Substitutions in a nanobody modelled against the C-terminal domain of a DnaJ chaperone

Target, a DnaJ C-terminal domain-containing protein from Pentapetalae: MPNENNFSVLMQVADDPVFVREGADVYVDANISFTQAILGGKVEVPTLSGKTQVNIPKGVQPGQLVVLRGKGLSKHGFLVDHGDQYVRFCINFPTAINERQHAILEEFAKEEINNQNDTSSEGNCFSSSMDRSDV
Starting nanobody, 118 residues, numbered sequentially along the chain: QVKLEESGGGLVQAGGSLRLSCAASGSTSSIIAMGWFRQAPGKEREFVADIFFPRDSPYYADSVKGRFTIYRDNYKNTVYLQMNSLKPEDTAVYYCNALGYGSGEHYWGQGTQVTVSS

Structure prediction before any mutation:
Amino acid sequence: MPNENNFSVLMQVADDPVFVREGADVYVDANISFTQAILGGKVEVPTLSGKTQVNIPKGVQPGQLVVLRGKGLSKHGFLVDHGDQYVRFCINFPTAINERQHAILEEFAKEEINNQNDTSSEGNCFSSSMDRSDV
Amino acid sequence: QVKLEESGGGLVQAGGSLRLSCAASGSTSSIIAMGWFRQAPGKEREFVADIFFPRDSPYYADSVKGRFTIYRDNYKNTVYLQMNSLKPEDTAVYYCNALGYGSGEHYWGQGTQVTVSS
């Protein structure tokens, strides 16, 4: 039973962090917080040759892709010609928040009503049960 | 350090078959892909096929699609190239290649000769 020893399986880096190939290109998901998605920032992402930081565009939408040119698989031996790596942003929302976070979010919600609230109120985007990855 | 040992090359008549093997040893836990390249005299080394270990995803050069099949064993340290319907233009030294995750380094075997006679 090769799967009976879970510790041995975990010590073997047999698979990989989440790369999916399409020809010479590779795809990887990057998990970011909803505040990172709104404010932008940086996130560390694995590549085939090590980890690198990727800029998070302000207002990035769930499932949006960023390309890392030349970070895919090689196509030729001596004349190296590589495909690309695509990073897909997956936005995570906390299911539990502390008292201070709750107060901050209530103040943010008041500002939404005063500003561009018509668009936000239609979508119910922060508390919707629907997964943003569908968009 | 990864060491690759190829075997299975030889002389075969056109239309015949050969199976190449590449066994990896050493620090193999970091290998994320293995495959085959070939070099005929006077030509540059060219891609033949590889298998990307996540989901065992194979990929083939157009010149070999449908004739060659790449796969690896259940223990994941040996990769095979089944070569069917061989043609004289398949004559070359076949090199095993492994890609190291994290380092991005390619490791190469010493090569095995495949000669297809008409």

DnaJ proteins are co-chaperones that work with Hsp70. All structures and all outcomes reported here were computed, not measured. Each variant was compared with the parent sequence, meaning the best design up to that point.

The modelled site on the target combined two strand segments, Gln12 to Ala14 and Val20 to Arg21, with surrounding loops that included Asp15 to Phe19, Thr47 to Gly50 and Gly70 to Gly77. In the starting model, the binder's CDR2 covered the centre of this surface. Binder Asp50 formed a salt bridge with target Arg21, binder Phe52 packed against target Phe19, Arg21, Val26, Leu48 and Leu73, and binder Ser57 made a hydrogen bond through its backbone to target Arg21. In CDR3, binder Tyr101 packed on target Pro17, Phe19 and Leu48, while binder Gly102 and target Leu48 were joined backbone to backbone.

The first variant carried G104R, in CDR3. Its predicted affinity was higher than that of the parent sequence, and the substitution was carried forward. Binder Gly104 had only grazed target Leu48 and Ser49. Arg104 packed on both, and on target Lys71 and His82, and its side chain formed hydrogen bonds with His82 and with the backbone of Gly70 and Gly72. The binder also shifted on the surface. The likely reason for the gain is that a long, polar side chain could use hydrogen-bonding groups that glycine could not reach.

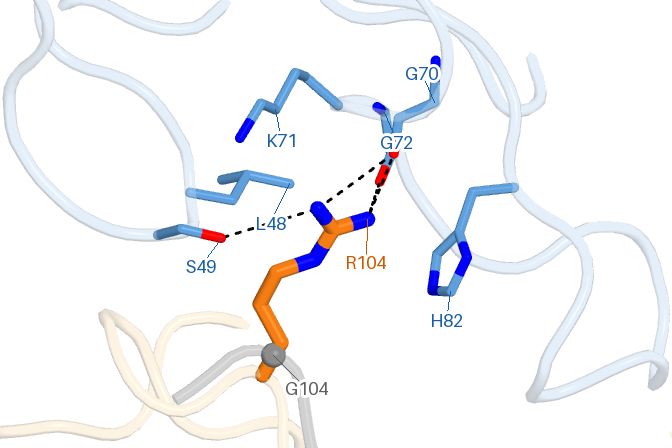
Close-up of G104R, with the old side chain in gray, the new one in orange and target residues Leu48, Ser49, Gly70, Lys71, Gly72 and His82 in blue. Here and below, any dashes link polar atoms that lie close in one sampled model; some don't hold up in repeat predictions, and the text doesn't count them.

G102A was tested next, two positions away in the same loop. It was predicted to be strongly deleterious, and the parent sequence was retained. Binder Gly102 had paired with target Leu48 through backbone atoms; with alanine, the model offered no reliable placement of the binder. Even a methyl group may be unwelcome at this position.

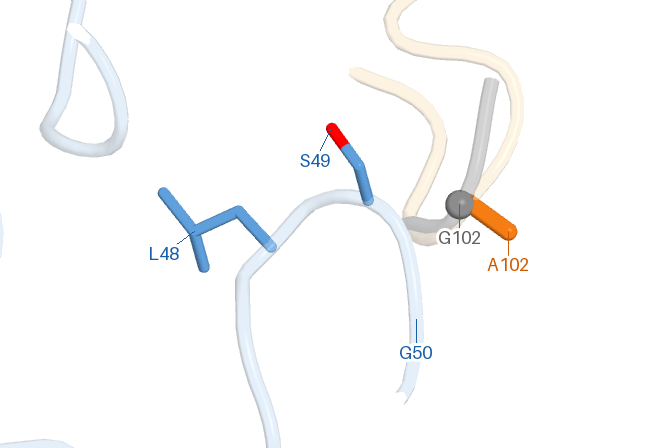
Close-up of G102A, laid onto the earlier design's pose, with target residues Leu48, Ser49 and Gly50.

The next variant combined F52T and Y59I, both in CDR2. It underperformed the parent sequence by a wide margin in silico and was not kept. Binder Phe52 had packed on target Phe19, Arg21, Val26, Leu48 and Leu73, and binder Tyr59 on target Arg21, Gly23 and His76. Neither replacement could be placed with confidence. Loss of two aromatic side chains probably removed much of the packing, but the pair was tested together, so the damage cannot be divided between them.

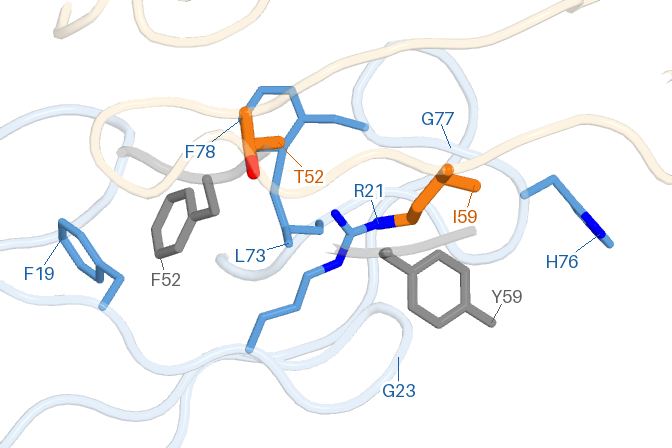
Close-up of F52T and Y59I, with target residues Phe19, Arg21, Gly23, Leu73, His76, Gly77 and Phe78.

F53W in CDR2 was then paired with G102S in CDR3. Predicted affinity decreased sharply, and the parent sequence stood. Binder Phe53 had no lasting contact with the target in the parent model, whereas binder Gly102 held its backbone link to target Leu48. The variant's pose was too uncertain to show what became of either site. The added side chain at position 102 may have contributed, but this test could not separate it from the larger tryptophan.

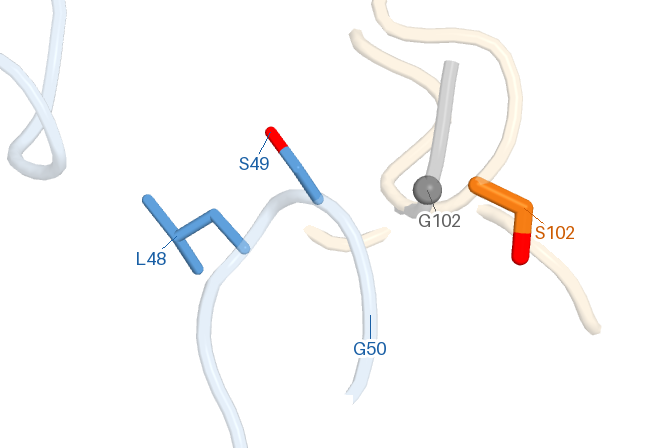
Close-up of G102S, laid onto the earlier design's pose, with target residues Leu48, Ser49 and Gly50.

T28I changed a CDR1 residue at the edge of the interface. The substitution was predicted to be neutral, and the parent sequence was kept. Binder Thr28 had made only slight contact with target Leu10, and Ile28 made no steady contact at all. The pose moved a little: binder Arg55 gained packing on target Pro17, while binder Tyr59 lost its packing on target Arg21. A position with so little contact probably had little to lose or gain.

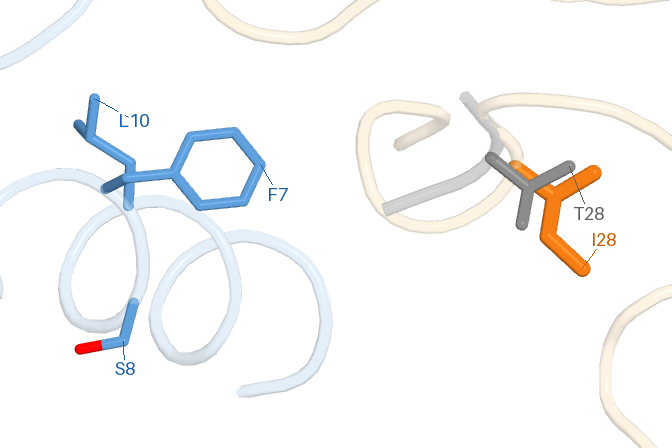
Close-up of T28I, with target residues Phe7, Ser8 and Leu10.

P54L, in CDR2, was predicted to be highly deleterious and was set aside. Binder Pro54 had packed on target Phe19; Leu54 packed instead on target Asp16, Pro17 and Val18. As the pose shifted, binder Tyr101 gained contact with target Gly50, but binder Phe37 left target Leu79, binder Phe52 left target Val26, and the backbone hydrogen bond from binder Ser57 to target Arg21 disappeared. The new nonpolar contacts apparently did not repay those losses.

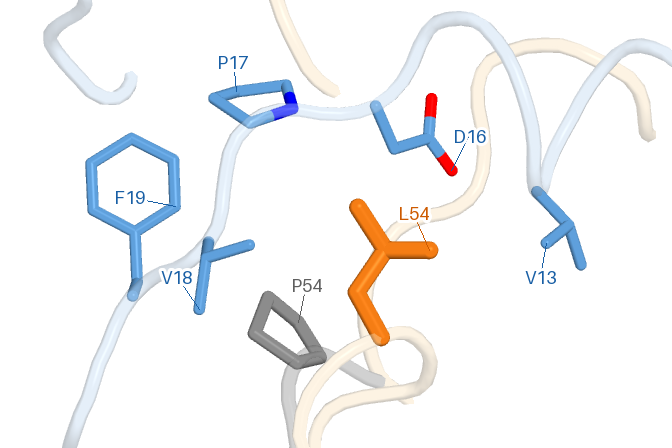
Close-up of P54L, with target residues Val13, Asp16, Pro17, Val18 and Phe19.

R55V altered the neighbouring CDR2 residue. The modelled interaction became much weaker than that of the parent sequence, which remained in place. Binder Arg55 had packed along target Val20, and the valine variant yielded no trustworthy pose. Valine is nonpolar, as is its target neighbour, but it is shorter than arginine and uncharged, and its reduced reach may explain the loss.

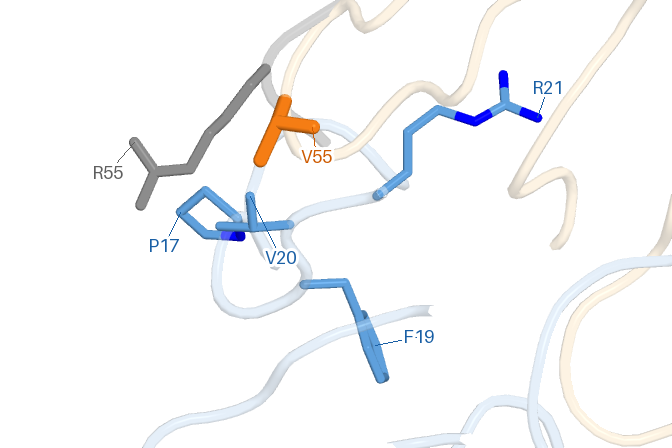
Close-up of R55V, laid onto the earlier design's pose, with target residues Pro17, Phe19, Val20 and Arg21.

I31F in CDR1 was combined with F53L in CDR2. The parent sequence outperformed this variant by a large margin in silico and was retained. Binder Ile31 had only brushed target Val13, and binder Phe53 had no steady contact. Neither new side chain was placed reliably. These sparse contacts do not explain so large a drop, and the double variant does not show which substitution caused it.

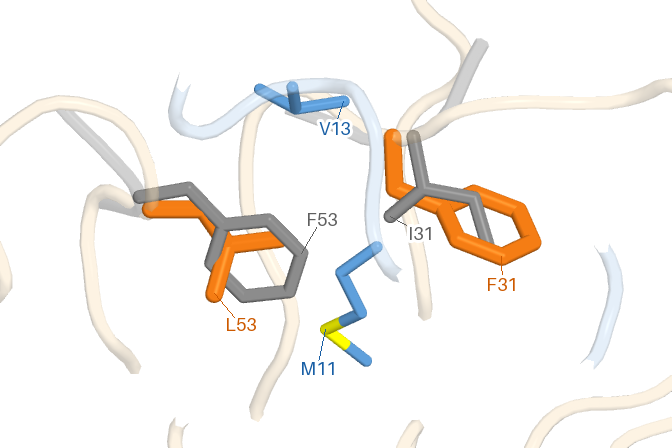
Close-up of I31F and F53L, laid onto the earlier design's pose, with target residues Met11 and Val13.

R104S returned to the CDR3 position now occupied by arginine. Predicted affinity was far lower, so Arg104 stayed. Ser104 only skimmed target Leu48 and Ser49, having lost the packing on Lys71 and His82 and the hydrogen bonds to His82 and to the backbone of Gly70 and Gly72. The pose shifted as well. Serine is polar but short, which suggests that polarity without reach is insufficient here.

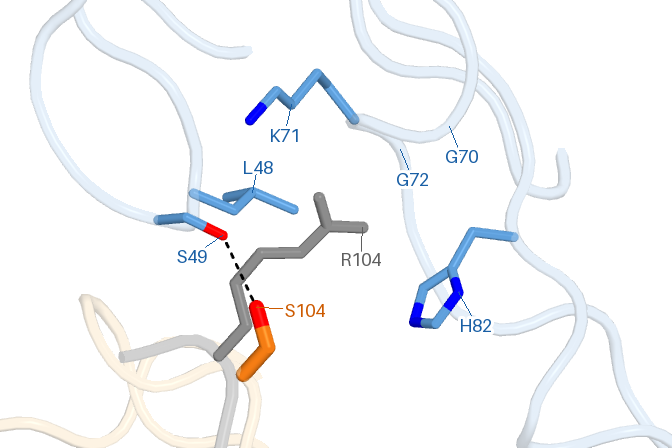
Close-up of R104S, with target residues Leu48, Ser49, Gly70, Lys71, Gly72 and His82.

G102N placed a polar amide side chain in CDR3. It was predicted to be severely deleterious, and the parent sequence was unchanged. The backbone pairing of binder Gly102 with target Leu48 could not be confirmed in the variant, whose pose was unreliable. The added bulk is a plausible cause, and the side chain's ability to form hydrogen bonds evidently did not compensate.

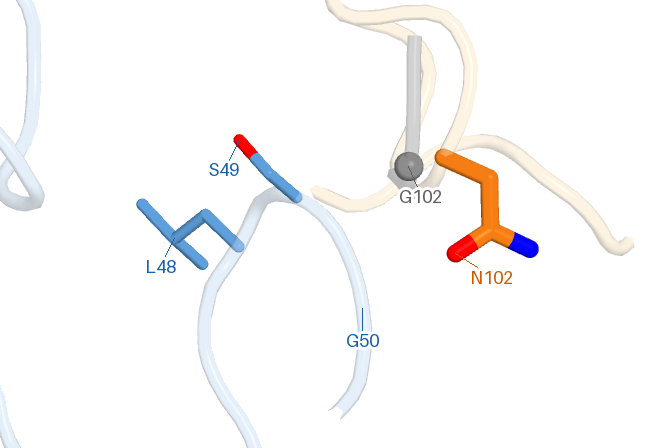
Close-up of G102N, laid onto the earlier design's pose, with target residues Leu48, Ser49 and Gly50.

D50S replaced an acidic CDR2 residue with a small neutral one. Predicted affinity fell steeply, and Asp50 was retained. In the parent model, binder Asp50 formed a salt bridge with target Arg21. Serine has no charge with which to replace it, and no dependable pose was found. Loss of the charge pairing is the simplest explanation.

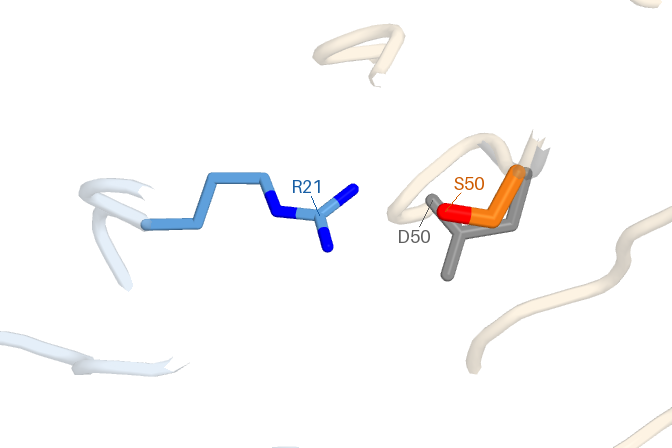
Close-up of D50S, laid onto the earlier design's pose, with target residue Arg21.

F53L was also examined alone. It was predicted to be strongly deleterious, and the parent sequence was kept. This showed that the leucine substitution was harmful without any change at position 31. Binder Phe53 had no steady target contact in the parent model, and Leu53 could not be positioned confidently, so the contacts leave the size of the effect unexplained.

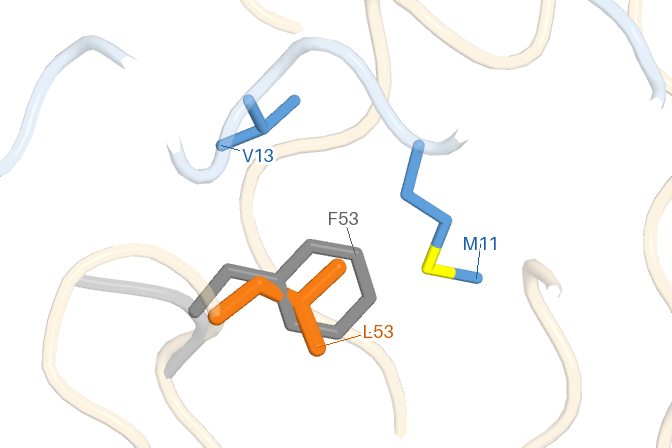
Close-up of F53L, laid onto the earlier design's pose, with target residues Met11 and Val13.

S29V and S30L were introduced together in CDR1. Predicted affinity increased relative to the parent sequence, and both substitutions were carried forward. Position 29 remained a marginal contact, moving from target Gln12 and Val13 to Met11 and Gln12. Binder Ser30 had made no steady contact, whereas Leu30 packed on target Gln12. Nearby, binder Ile31 gained backbone-to-backbone hydrogen bonds with target Gln12 and Ala14, and binder Ile32 exchanged packing on Phe19 for Ala14. Some CDR2 packing was lost, from binder Phe52 on target Val26 and from binder Tyr59 on target Arg21. Greater nonpolar surface in CDR1 may have favoured the closer fit, although the two substitutions were not separated.

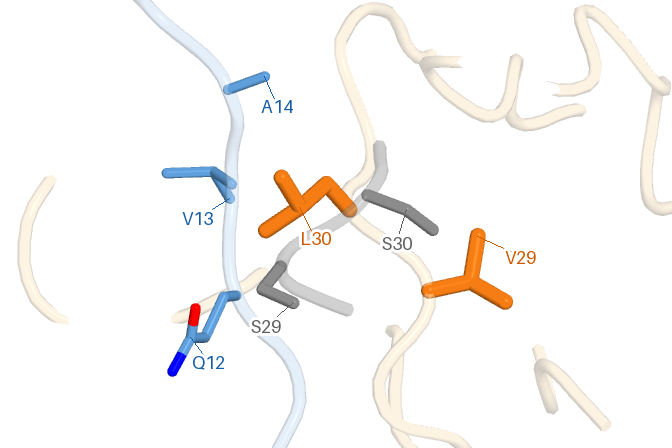
Close-up of S29V and S30L, with the old binder laid onto the new pose and target residues Gln12, Val13 and Ala14.

L30S was next combined with G102S, leaving Val29 in place. The modelled interaction weakened greatly, and the parent sequence was retained. The variant put at risk both the packing of binder Leu30 on target Gln12 and the backbone link from binder Gly102 to target Leu48, but its pose was too uncertain to follow either. Shortening one side chain while adding another may have hurt at both sites; their shares remain unknown.

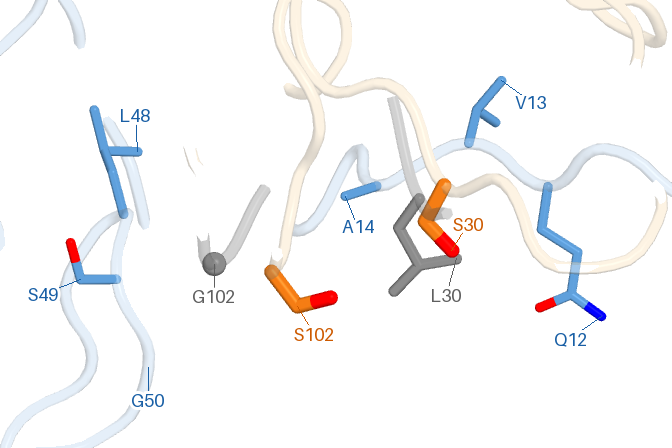
Close-up of L30S and G102S, laid onto the earlier design's pose, with target residues Gln12, Val13, Ala14, Leu48, Ser49 and Gly50.

G102I put a bulky nonpolar side chain into CDR3. It was predicted to be far inferior to the parent sequence and was not adopted. Here the backbone hydrogen bond to target Leu48 survived, and Ile102 even packed on target Ser49, as did binder Arg104. Elsewhere, binder Asp50 lost a hydrogen bond to target His76, and binder Phe53 and Pro54 lost packing on target Asp15. The added bulk may have disturbed the fit beyond its immediate surroundings.

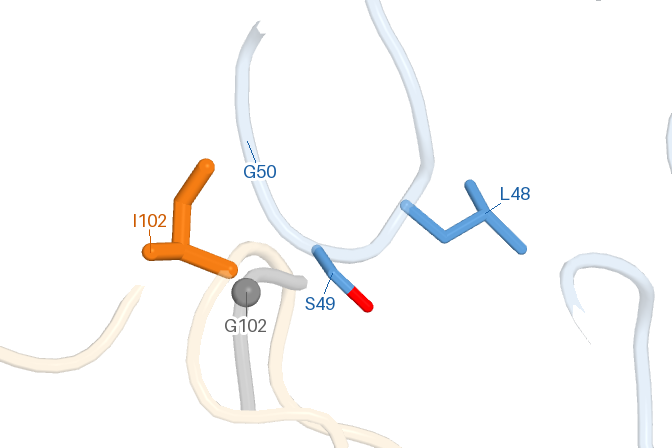
Close-up of G102I, with target residues Leu48, Ser49 and Gly50.

The best design overall carried G104R, S29V and S30L, and its predicted affinity was far higher than that of the starting nanobody: QVKLEESGGGLVQAGGSLRLSCAASGSTVLIIAMGWFRQAPGKEREFVADIFFPRDSPYYADSVKGRFTIYRDNYKNTVYLQMNSLKPEDTAVYYCNALGYGSREHYWGQGTQVTVSS

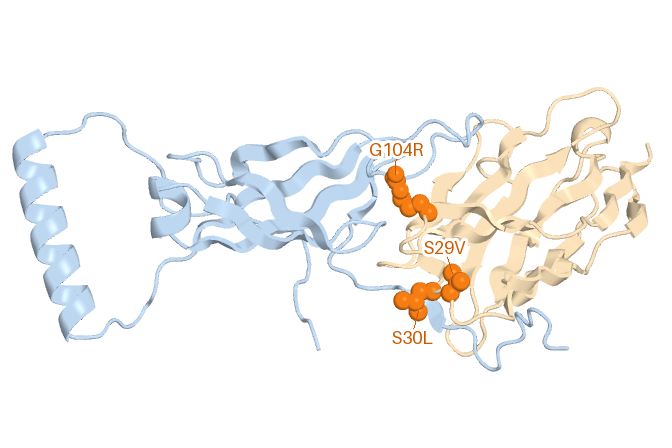
The whole final complex, with the target in pale blue, the binder in pale orange and the side chains that differ from the start shown as orange spheres.

Taken together, the predictions favor a binder that meets this target with CDR2 at the centre, CDR3 along the Leu48 and Gly70 to Gly72 loops, and CDR1 beside the Gln12 to Ala14 strand. An acidic residue at binder position 50 suits target Arg21, and serine is a poor substitute. Position 104 favors a long side chain able to form hydrogen bonds; arginine was preferred to both glycine and serine. Position 102 is best left as glycine, since alanine, asparagine and isoleucine each did badly alone, and serine did badly in combinations.

In CDR2, Pro54 and Arg55 should be kept in preference to leucine and valine, respectively. Phe53 is preferred to leucine for reasons the contacts do not settle. Aromatic residues at positions 52 and 59 appear valuable, though they were only tested together. Nonpolar residues at positions 29 and 30 are favored as a pair, while position 28 tolerates isoleucine without clear benefit. The main things to avoid are side chains at position 102, loss of the charge at position 50 and short replacements for Arg104.